The surface of NEDD8 that this nanobody covered was a hydrophobic patch on the protein's β-sheet, rimmed by charged side chains, together with the stretch at the C-terminal end of the sequence used here. All the structures and binding outcomes that follow came from computation, and none was measured.

The NEDD8 target: MLIKVKTLTGKEIEIDIEPTDKVERIKERVEEKEGIPPQQQRLIYSGKQMNDEKTAADYKIQGGSVLHLVLALRGGREHQHPRNHLQAL

The starting nanobody: QWQLVESGGGLVQAGGSLRLSCTASGFTVRIETIGWYRQTAGNEREWVAFIWSDGDTIYADSVKGRFTISRDNAKNTVYLQMNSLKPEDTAVYYCAAIRKVRGRYYAYWGQGTPVTVSS

Predicted starting complex, target first:
């Protein structure tokens, strides 16, 4: 089934998954499209952060469902201008 | 020059409320995805809430139902209304504007505003 993942820029990517796929597998599909390691990914659906060990079916994900992707950030230090801090995620 | 400035942090008793502000200059919050993160000593920053340009919002499980992110485009400001505060909410709160440049995600950070929730 085709689902959408809304990225931090607001763009949606399409991913093909099965109801039996674990969330960790969904994160691997996202990595293939976005280049973000699964360990940095946080997926949210229906207001819940999803657990890697659960399946798409456990969250009642269906064709056309939209997941939100946010990224884990490491603690950063400002090494450049104190007021303008652009940091790779 | 782009800048984010957080304010509104302070000391509050458990069960109390605070409203944090994140005011931008040099760019418009209306067209950017803005998020709040928080950090305790010795730990990595963790996400708290995001607001997209289309008004869509999400919240971390630990704050859902208690915190509300909002945007006032006229003031070029994003707010975090924090209600029913708990000692576990004690952290330095940072706002971030999120960009993707050449396939990579970047965050513009503010300086942080400390919040202490006493029991």
């Amino acid at each position: 089934m085709l689902i959408k993942v809304k990225t931090l820029t607001g763009k949606e990517i399409e991913i093909d998954i099965e109801p039996t796929d674990k969330v960790e597998r969904i994160k691997e599909r996202v990595e293939e499209k976005e280049g973000i390691p699964p360990q940095q990914q946080r997926l949210i659906y229906s207001g819940k952060q999803m657990n890697d060990e659960k399946t798409a079916a456990d969250y009642k994900i269906q064709g056309g469902s939209v997941l939100h992707l946010v990224l884990a950030l490491r603690g950063g230090r400002e090494h450049q201008h104190p007021r303008n801090h652009l940091q790779a995620l | 020059q782009w800048q984010l400035v957080e304010s509104g942090g302070g000391l509050v008793q458990a069960g109390g409320s605070l409203r944090l502000s994140c005011t931008a200059s040099g760019f418009t919050v209306r067209i950017e995805t803005i998020g709040w993160y928080r950090q305790t000593a010795g730990n990595e920053r963790e996400w708290v809430a995001f607001i997209w340009s289309d008004g869509d919002t999400i919240y971390a499980d630990s704050v859902k139902g208690r915190f509300t992110i909002s945007r006032d485009n006229a003031k070029n400001t994003v707010y975090l209304q924090m209600n029913s505060l708990k000692p576990e909410d004690t952290a330095v709160y940072y706002c971030a504007a999120i960009r993707k440049v050449r396939g990579r995600y970047y965050a513009y950070w503010g300086q942080g505003t400390p919040v202490t929730v006493s029991s």

We number residues sequentially along each chain, not by an antibody scheme. At the start, the binder's CDR2 loop and nearby framework lay over target Leu8, Ile44, His68 and Val70, while CDR3 ran alongside target His85 to Leu89. Each mutant was built on, and compared with, the best sequence up to that point, which we call the working design.

## Mutant 1: W52L and Y106R

Together, W52L in CDR2 and Y106R in CDR3 were predicted to weaken binding, so the start remained the working design. Leucine still touched target Lys6 and Leu8, but lost tryptophan's contact with His68 and its hydrogen bond to the Thr7 backbone. Arginine gave up tyrosine's packing against target Leu86 and Ala88. Either loss could have mattered.

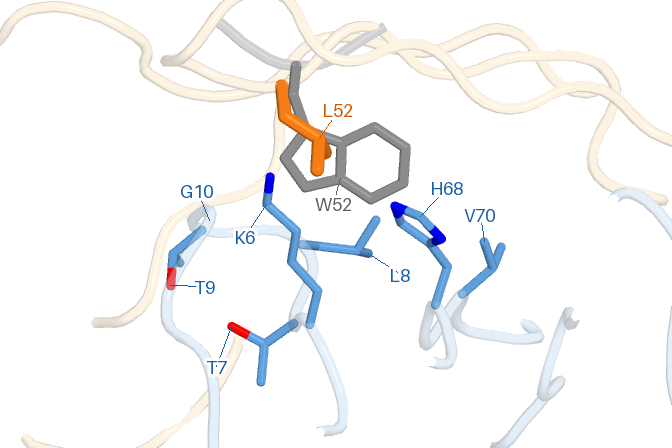
W52L is shown among target residues including Lys6, Thr7, Leu8 and His68, with the old side chain gray, the new one orange and the target's residues blue. Dashes in these pictures mark polar contacts in a single prediction; the description keeps to bonds found in a majority of the models.

## Mutant 2: A107V

With A107V in CDR3, the modelled interaction got stronger. Valine kept alanine's backbone hydrogen bond to target Gln87 and added contact with Leu89, so its extra methyl groups probably improved the hydrophobic fit. This became the working design.

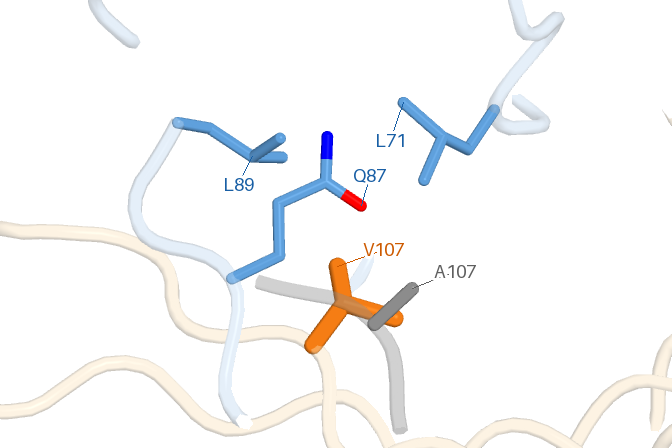
A107V is shown beside target Leu71, Gln87 and Leu89.

## Mutant 3: K100R and Y105N

The CDR3 pair K100R and Y105N weakened the modelled interaction and was dropped. Arginine preserved lysine's salt bridge to target Glu34. Asparagine held on to target Leu89, but lost tyrosine's hydrogen bond to Glu34 and its packing against Leu8, Thr9, Glu34 and Ile36. The missing ring seems the likelier cause, although the pair cannot prove it.

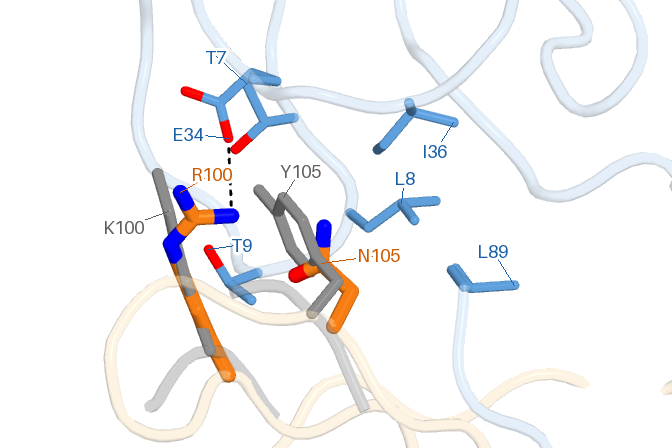
Y105N and K100R appear with target Leu8, Thr9, Glu34, Ile36 and Leu89.

## Mutant 4: Y106L

Y106L in CDR3 left predicted binding about the same and was not kept. Tyrosine had rested against target Leu86 and Ala88, whereas leucine reached only Ala88. Apparently an aromatic ring was dispensable here.

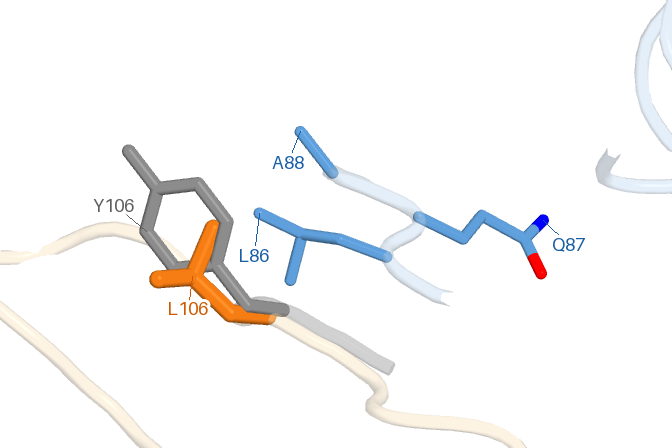
Y106L is drawn next to target Leu86, Gln87 and Ala88.

## Mutant 5: R104I and V107L

R104I and V107L, both in CDR3, were predicted to weaken binding greatly and were discarded. Binder position 104 only grazed the target with either side chain. Leucine at 107 kept valine's contacts and even reached target Leu71, so the contacts do not explain the drop.

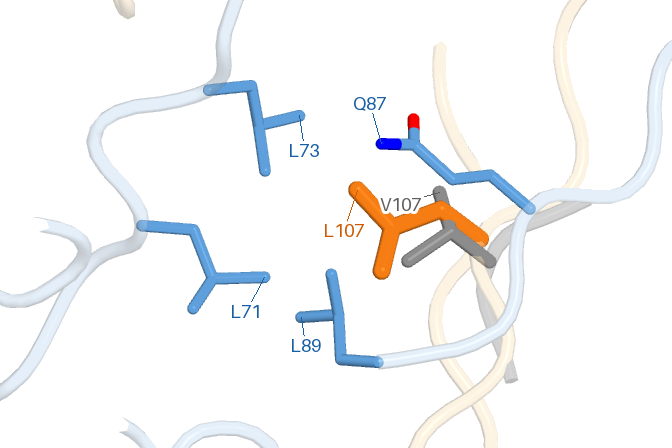
V107L is shown with target Leu71, Leu73, Gln87 and Leu89.

## Mutant 6: F50W and V107S

When F50W in CDR2 was combined with V107S, the modelled interaction got weaker, and the working design stood. Tryptophan covered target Leu8, Val70 and Leu71, as phenylalanine had. Serine lost both the backbone bond to target Gln87 and the contact with Leu89. A small polar residue may have anchored CDR3 less well, though neither substitution was tested alone.

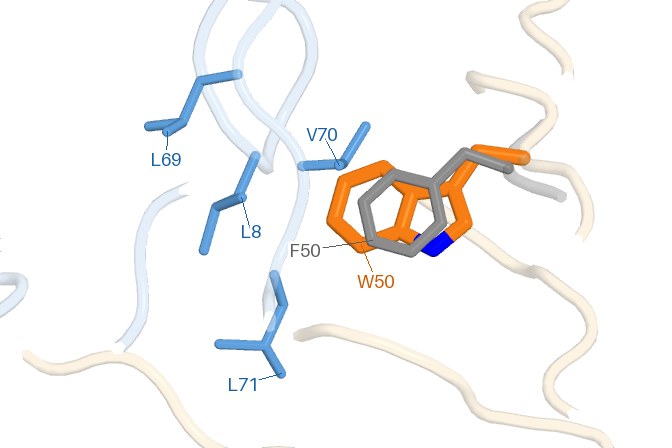
F50W appears beside target Leu8, Leu69, Val70 and Leu71.

## Mutant 7: D54W

D54W in CDR2 made the modelled interaction much weaker and was set aside. Aspartate had formed a salt bridge with target Lys6, while tryptophan lay against Gly10. The binder's neighbouring Asp56 also lost its hydrogen bond to target His68. Bulk was evidently a poor replacement for complementary charge at this edge.

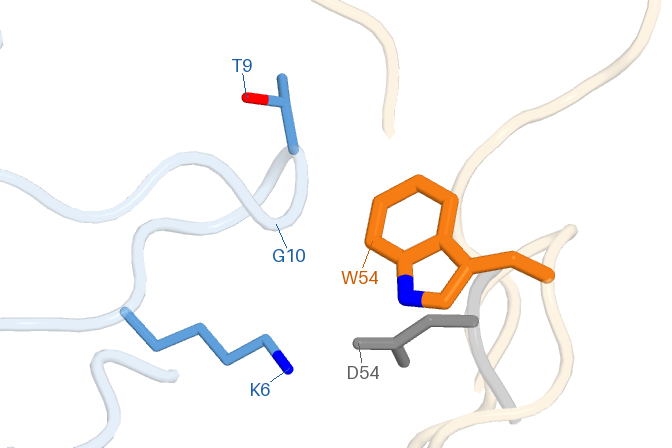
D54W is drawn with target Lys6, Thr9 and Gly10.

## Mutant 8: F50Y and I58V

The CDR2 substitutions F50Y and I58V were predicted to strengthen binding. Tyrosine stayed on target Val70 and traded packing against Leu8 and Leu71 for a hydrogen bond to the Leu71 backbone. Valine kept isoleucine's contact with target His68 but not with Ile44. The new hydrogen bond was a plausible contributor, though this mutant could not apportion credit. Both substitutions joined A107V in the working design.

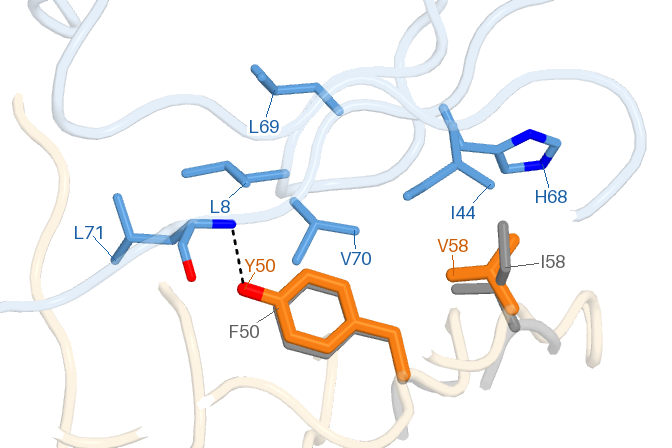
F50Y and I58V are shown with target Leu8, Ile44, His68, Val70 and Leu71.

## Mutant 9: W52T

Predicted binding weakened sharply with W52T, which was not retained. Tryptophan had spanned target Lys6, Gly10 and His68 and hydrogen-bonded to the backbone of Thr7 and Leu8. Threonine kept only the Gly10 contact, and was probably too small to cover that surface.

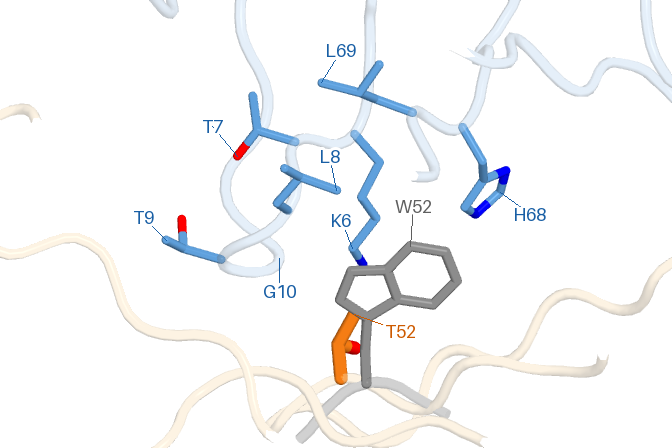
W52T appears among target Lys6, Thr7, Leu8, Gly10 and His68.

## Mutant 10: V107A

Returning to alanine with V107A weakened the modelled interaction. The backbone bond to target Gln87 survived, but the contact with Leu89 disappeared. This mirrored mutant 2, and valine stayed.

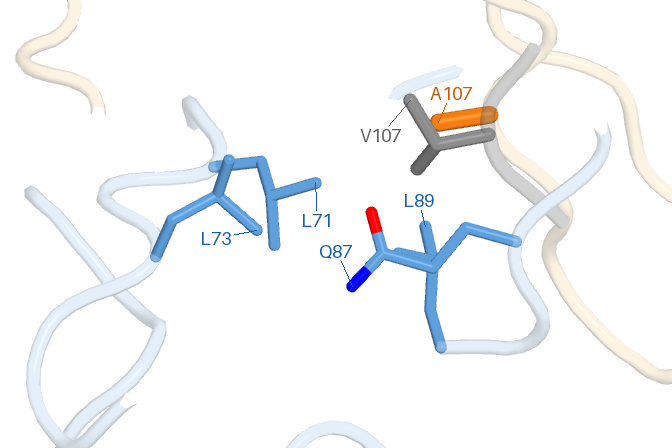
V107A is drawn beside target Leu71, Leu73, Gln87 and Leu89.

## Mutant 11: I31N and V107A

Pairing I31N in CDR1 with V107A was also predicted to weaken binding, and neither was kept. Binder position 31 had no consistent target contact before or after. This time alanine retained both the bond to target Gln87 and the contact with Leu89, so the contacts offer no clear explanation.

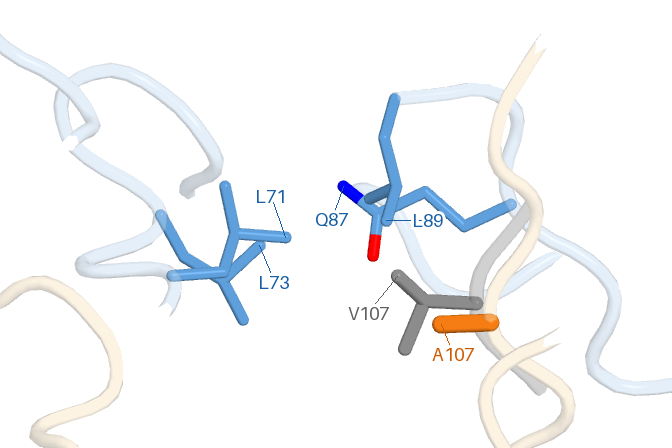
The V107A substitution of this pair is shown with target Leu71, Leu73, Gln87 and Leu89.

## Mutant 12: Y106F and Y108T

With Y106F and Y108T in CDR3, the modelled interaction was essentially unchanged, and the working design stayed as it was. Both tyrosines had leaned on target Leu86, and the first also on Ala88, whereas their replacements only brushed that segment. Nearby contacts shifted too, including losses at target Leu89. This part of the interface seemed able to rearrange at little cost.

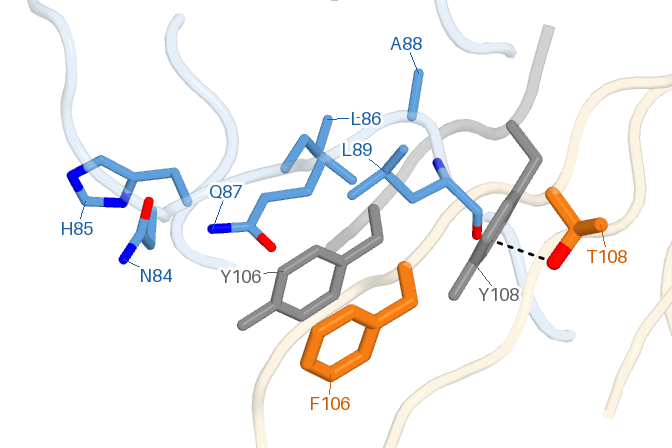
Y106F and Y108T appear alongside target Asn84 through Leu89.

## Mutant 13: Y105R

Y105R was predicted to weaken binding and was dropped. Arginine formed a salt bridge with target Glu34 and still touched Ile36 and Leu89, but lost tyrosine's packing against Leu8 and Thr9. Meanwhile, binder Lys100 lost its own salt bridge to that glutamate. The mutant seems to have swapped one ion pair for another while sacrificing the ring's coverage.

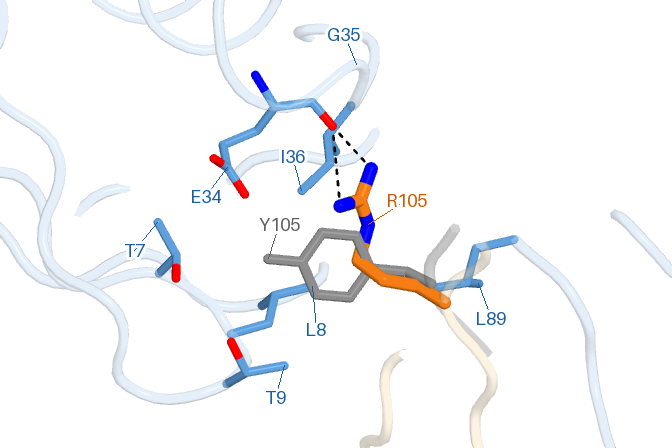
Y105R is shown with target Leu8, Thr9, Glu34, Ile36 and Leu89.

## Mutant 14: T33V and W52G

T33V in CDR1, together with W52G, made the modelled interaction far weaker, and both were discarded. Threonine had touched target Leu8 and hydrogen-bonded to its backbone, a bond that valine's side chain cannot make. Glycine removed the whole indole from beside target Lys6 and His68. Neither new residue held a lasting contact, so both may have contributed.

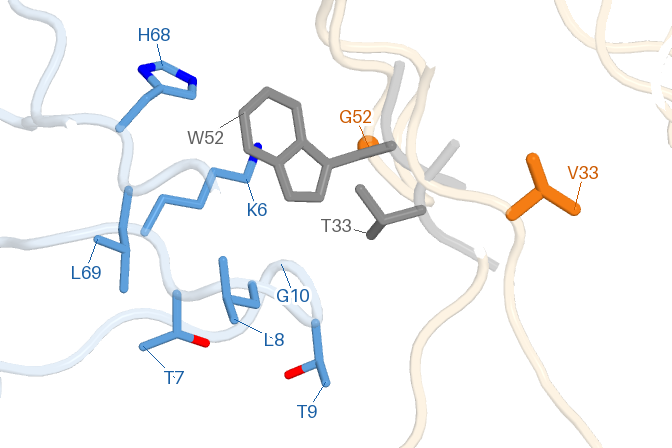
W52G and T33V are drawn with target Lys6, Thr7, Leu8, Gly10 and His68.

## Mutant 15: T33M and W52Q

At the same positions, T33M and W52Q were predicted to weaken binding greatly and were not carried forward. Methionine touched target Leu8 without threonine's hydrogen bond. Glutamine kept the contact with target Lys6 and the bond to Thr7, but lost tryptophan's links to Leu8, Gly10 and His68. Flexible side chains that reproduced some of the contacts apparently did not suffice.

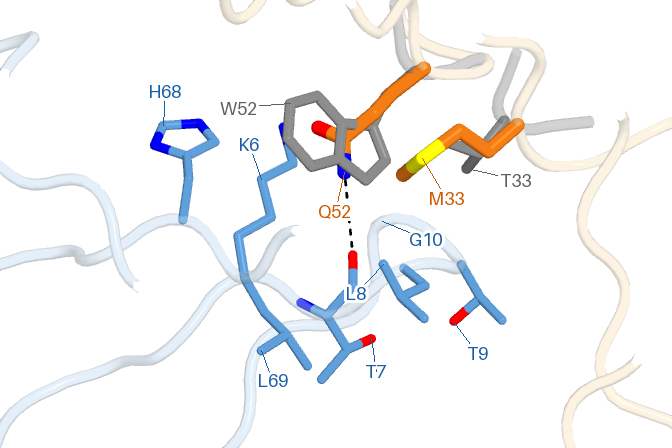
W52Q and T33M appear with target Lys6, Thr7, Leu8, Gly10 and His68.

## Mutant 16: E32T and I98H

With E32T in CDR1 and I98H in CDR3, the modelled interaction got stronger, and both entered the working design. Histidine kept isoleucine's contact with target Leu8 and also reached Leu71. Binder position 32 had no persistent contact in either form. The ring's wider reach may have helped, but an indirect effect of removing the glutamate's charge cannot be excluded.

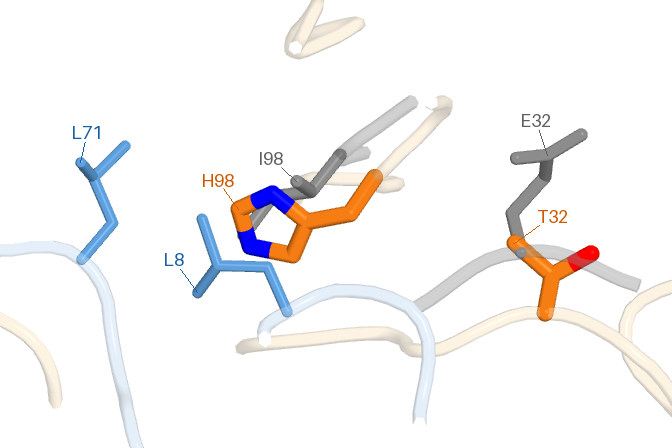
I98H and E32T are shown with target Leu8 and Leu71.

## Mutant 17: Y50F

Removing a hydroxyl through Y50F was predicted to weaken binding, so tyrosine stayed. Phenylalanine still sat on target Val70 but could not hydrogen-bond to the Leu71 backbone, and binder His98 lost its contact with that leucine. This single substitution supported the idea that the hydroxyl had mattered in mutant 8.

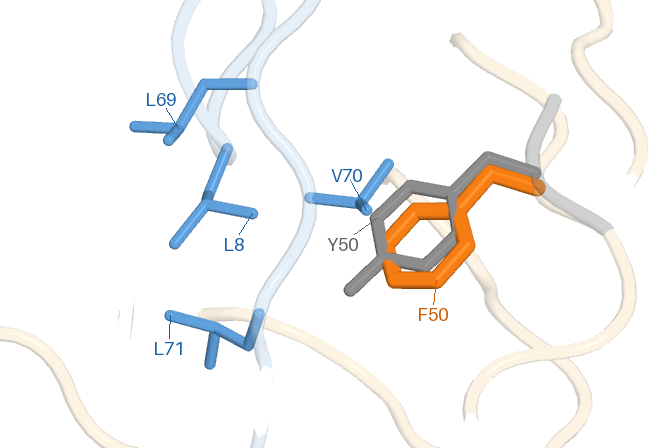
Y50F is drawn beside target Leu8, Leu69, Val70 and Leu71.

## What the predictions favored

The best design overall was mutant 16, carrying E32T, F50Y, I58V, I98H and A107V. It was predicted to bind far more strongly than the start, with a confidently modelled interface.

Its sequence: QWQLVESGGGLVQAGGSLRLSCTASGFTVRITTIGWYRQTAGNEREWVAYIWSDGDTVYADSVKGRFTISRDNAKNTVYLQMNSLKPEDTAVYYCAAHRKVRGRYYVYWGQGTPVTVSS

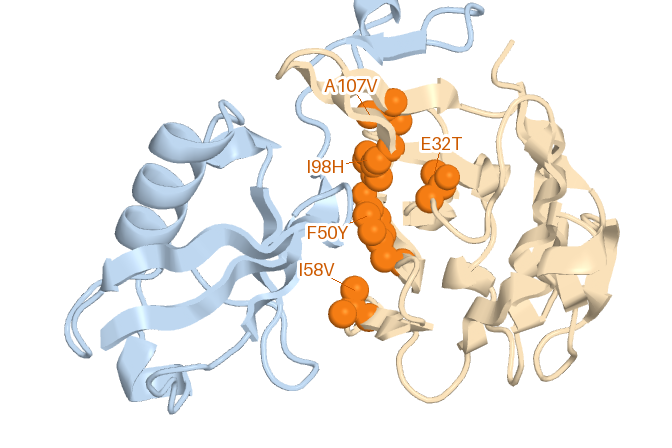
The whole final complex is shown with NEDD8 pale blue, the nanobody pale orange and the side chains that differ from the start as orange spheres.

So what does this target want from a binder? Over the hydrophobic patch, the predictions favored aromatic side chains that also hydrogen-bond: binder Trp52 to the target's Thr7 backbone, Tyr50 to its Leu71 backbone, and Tyr105 to its Glu34. At the rim, they favored an acidic residue at binder position 54, facing target Lys6. Beside target Leu89, valine fared best among the residues tried at binder position 107. The binder's His98 with Thr32, and Val58 with Tyr50, were supported as pairs, while its framework residues Tyr37, Trp47 and Trp109 made contacts but were never varied.

The predictions argued against shrinking binder Trp52, replacing the charge of Asp54 with bulk, removing the Tyr50 hydroxyl, or trading the Tyr105 ring for a polar or charged chain. Binder positions 106 and 108 looked the most forgiving.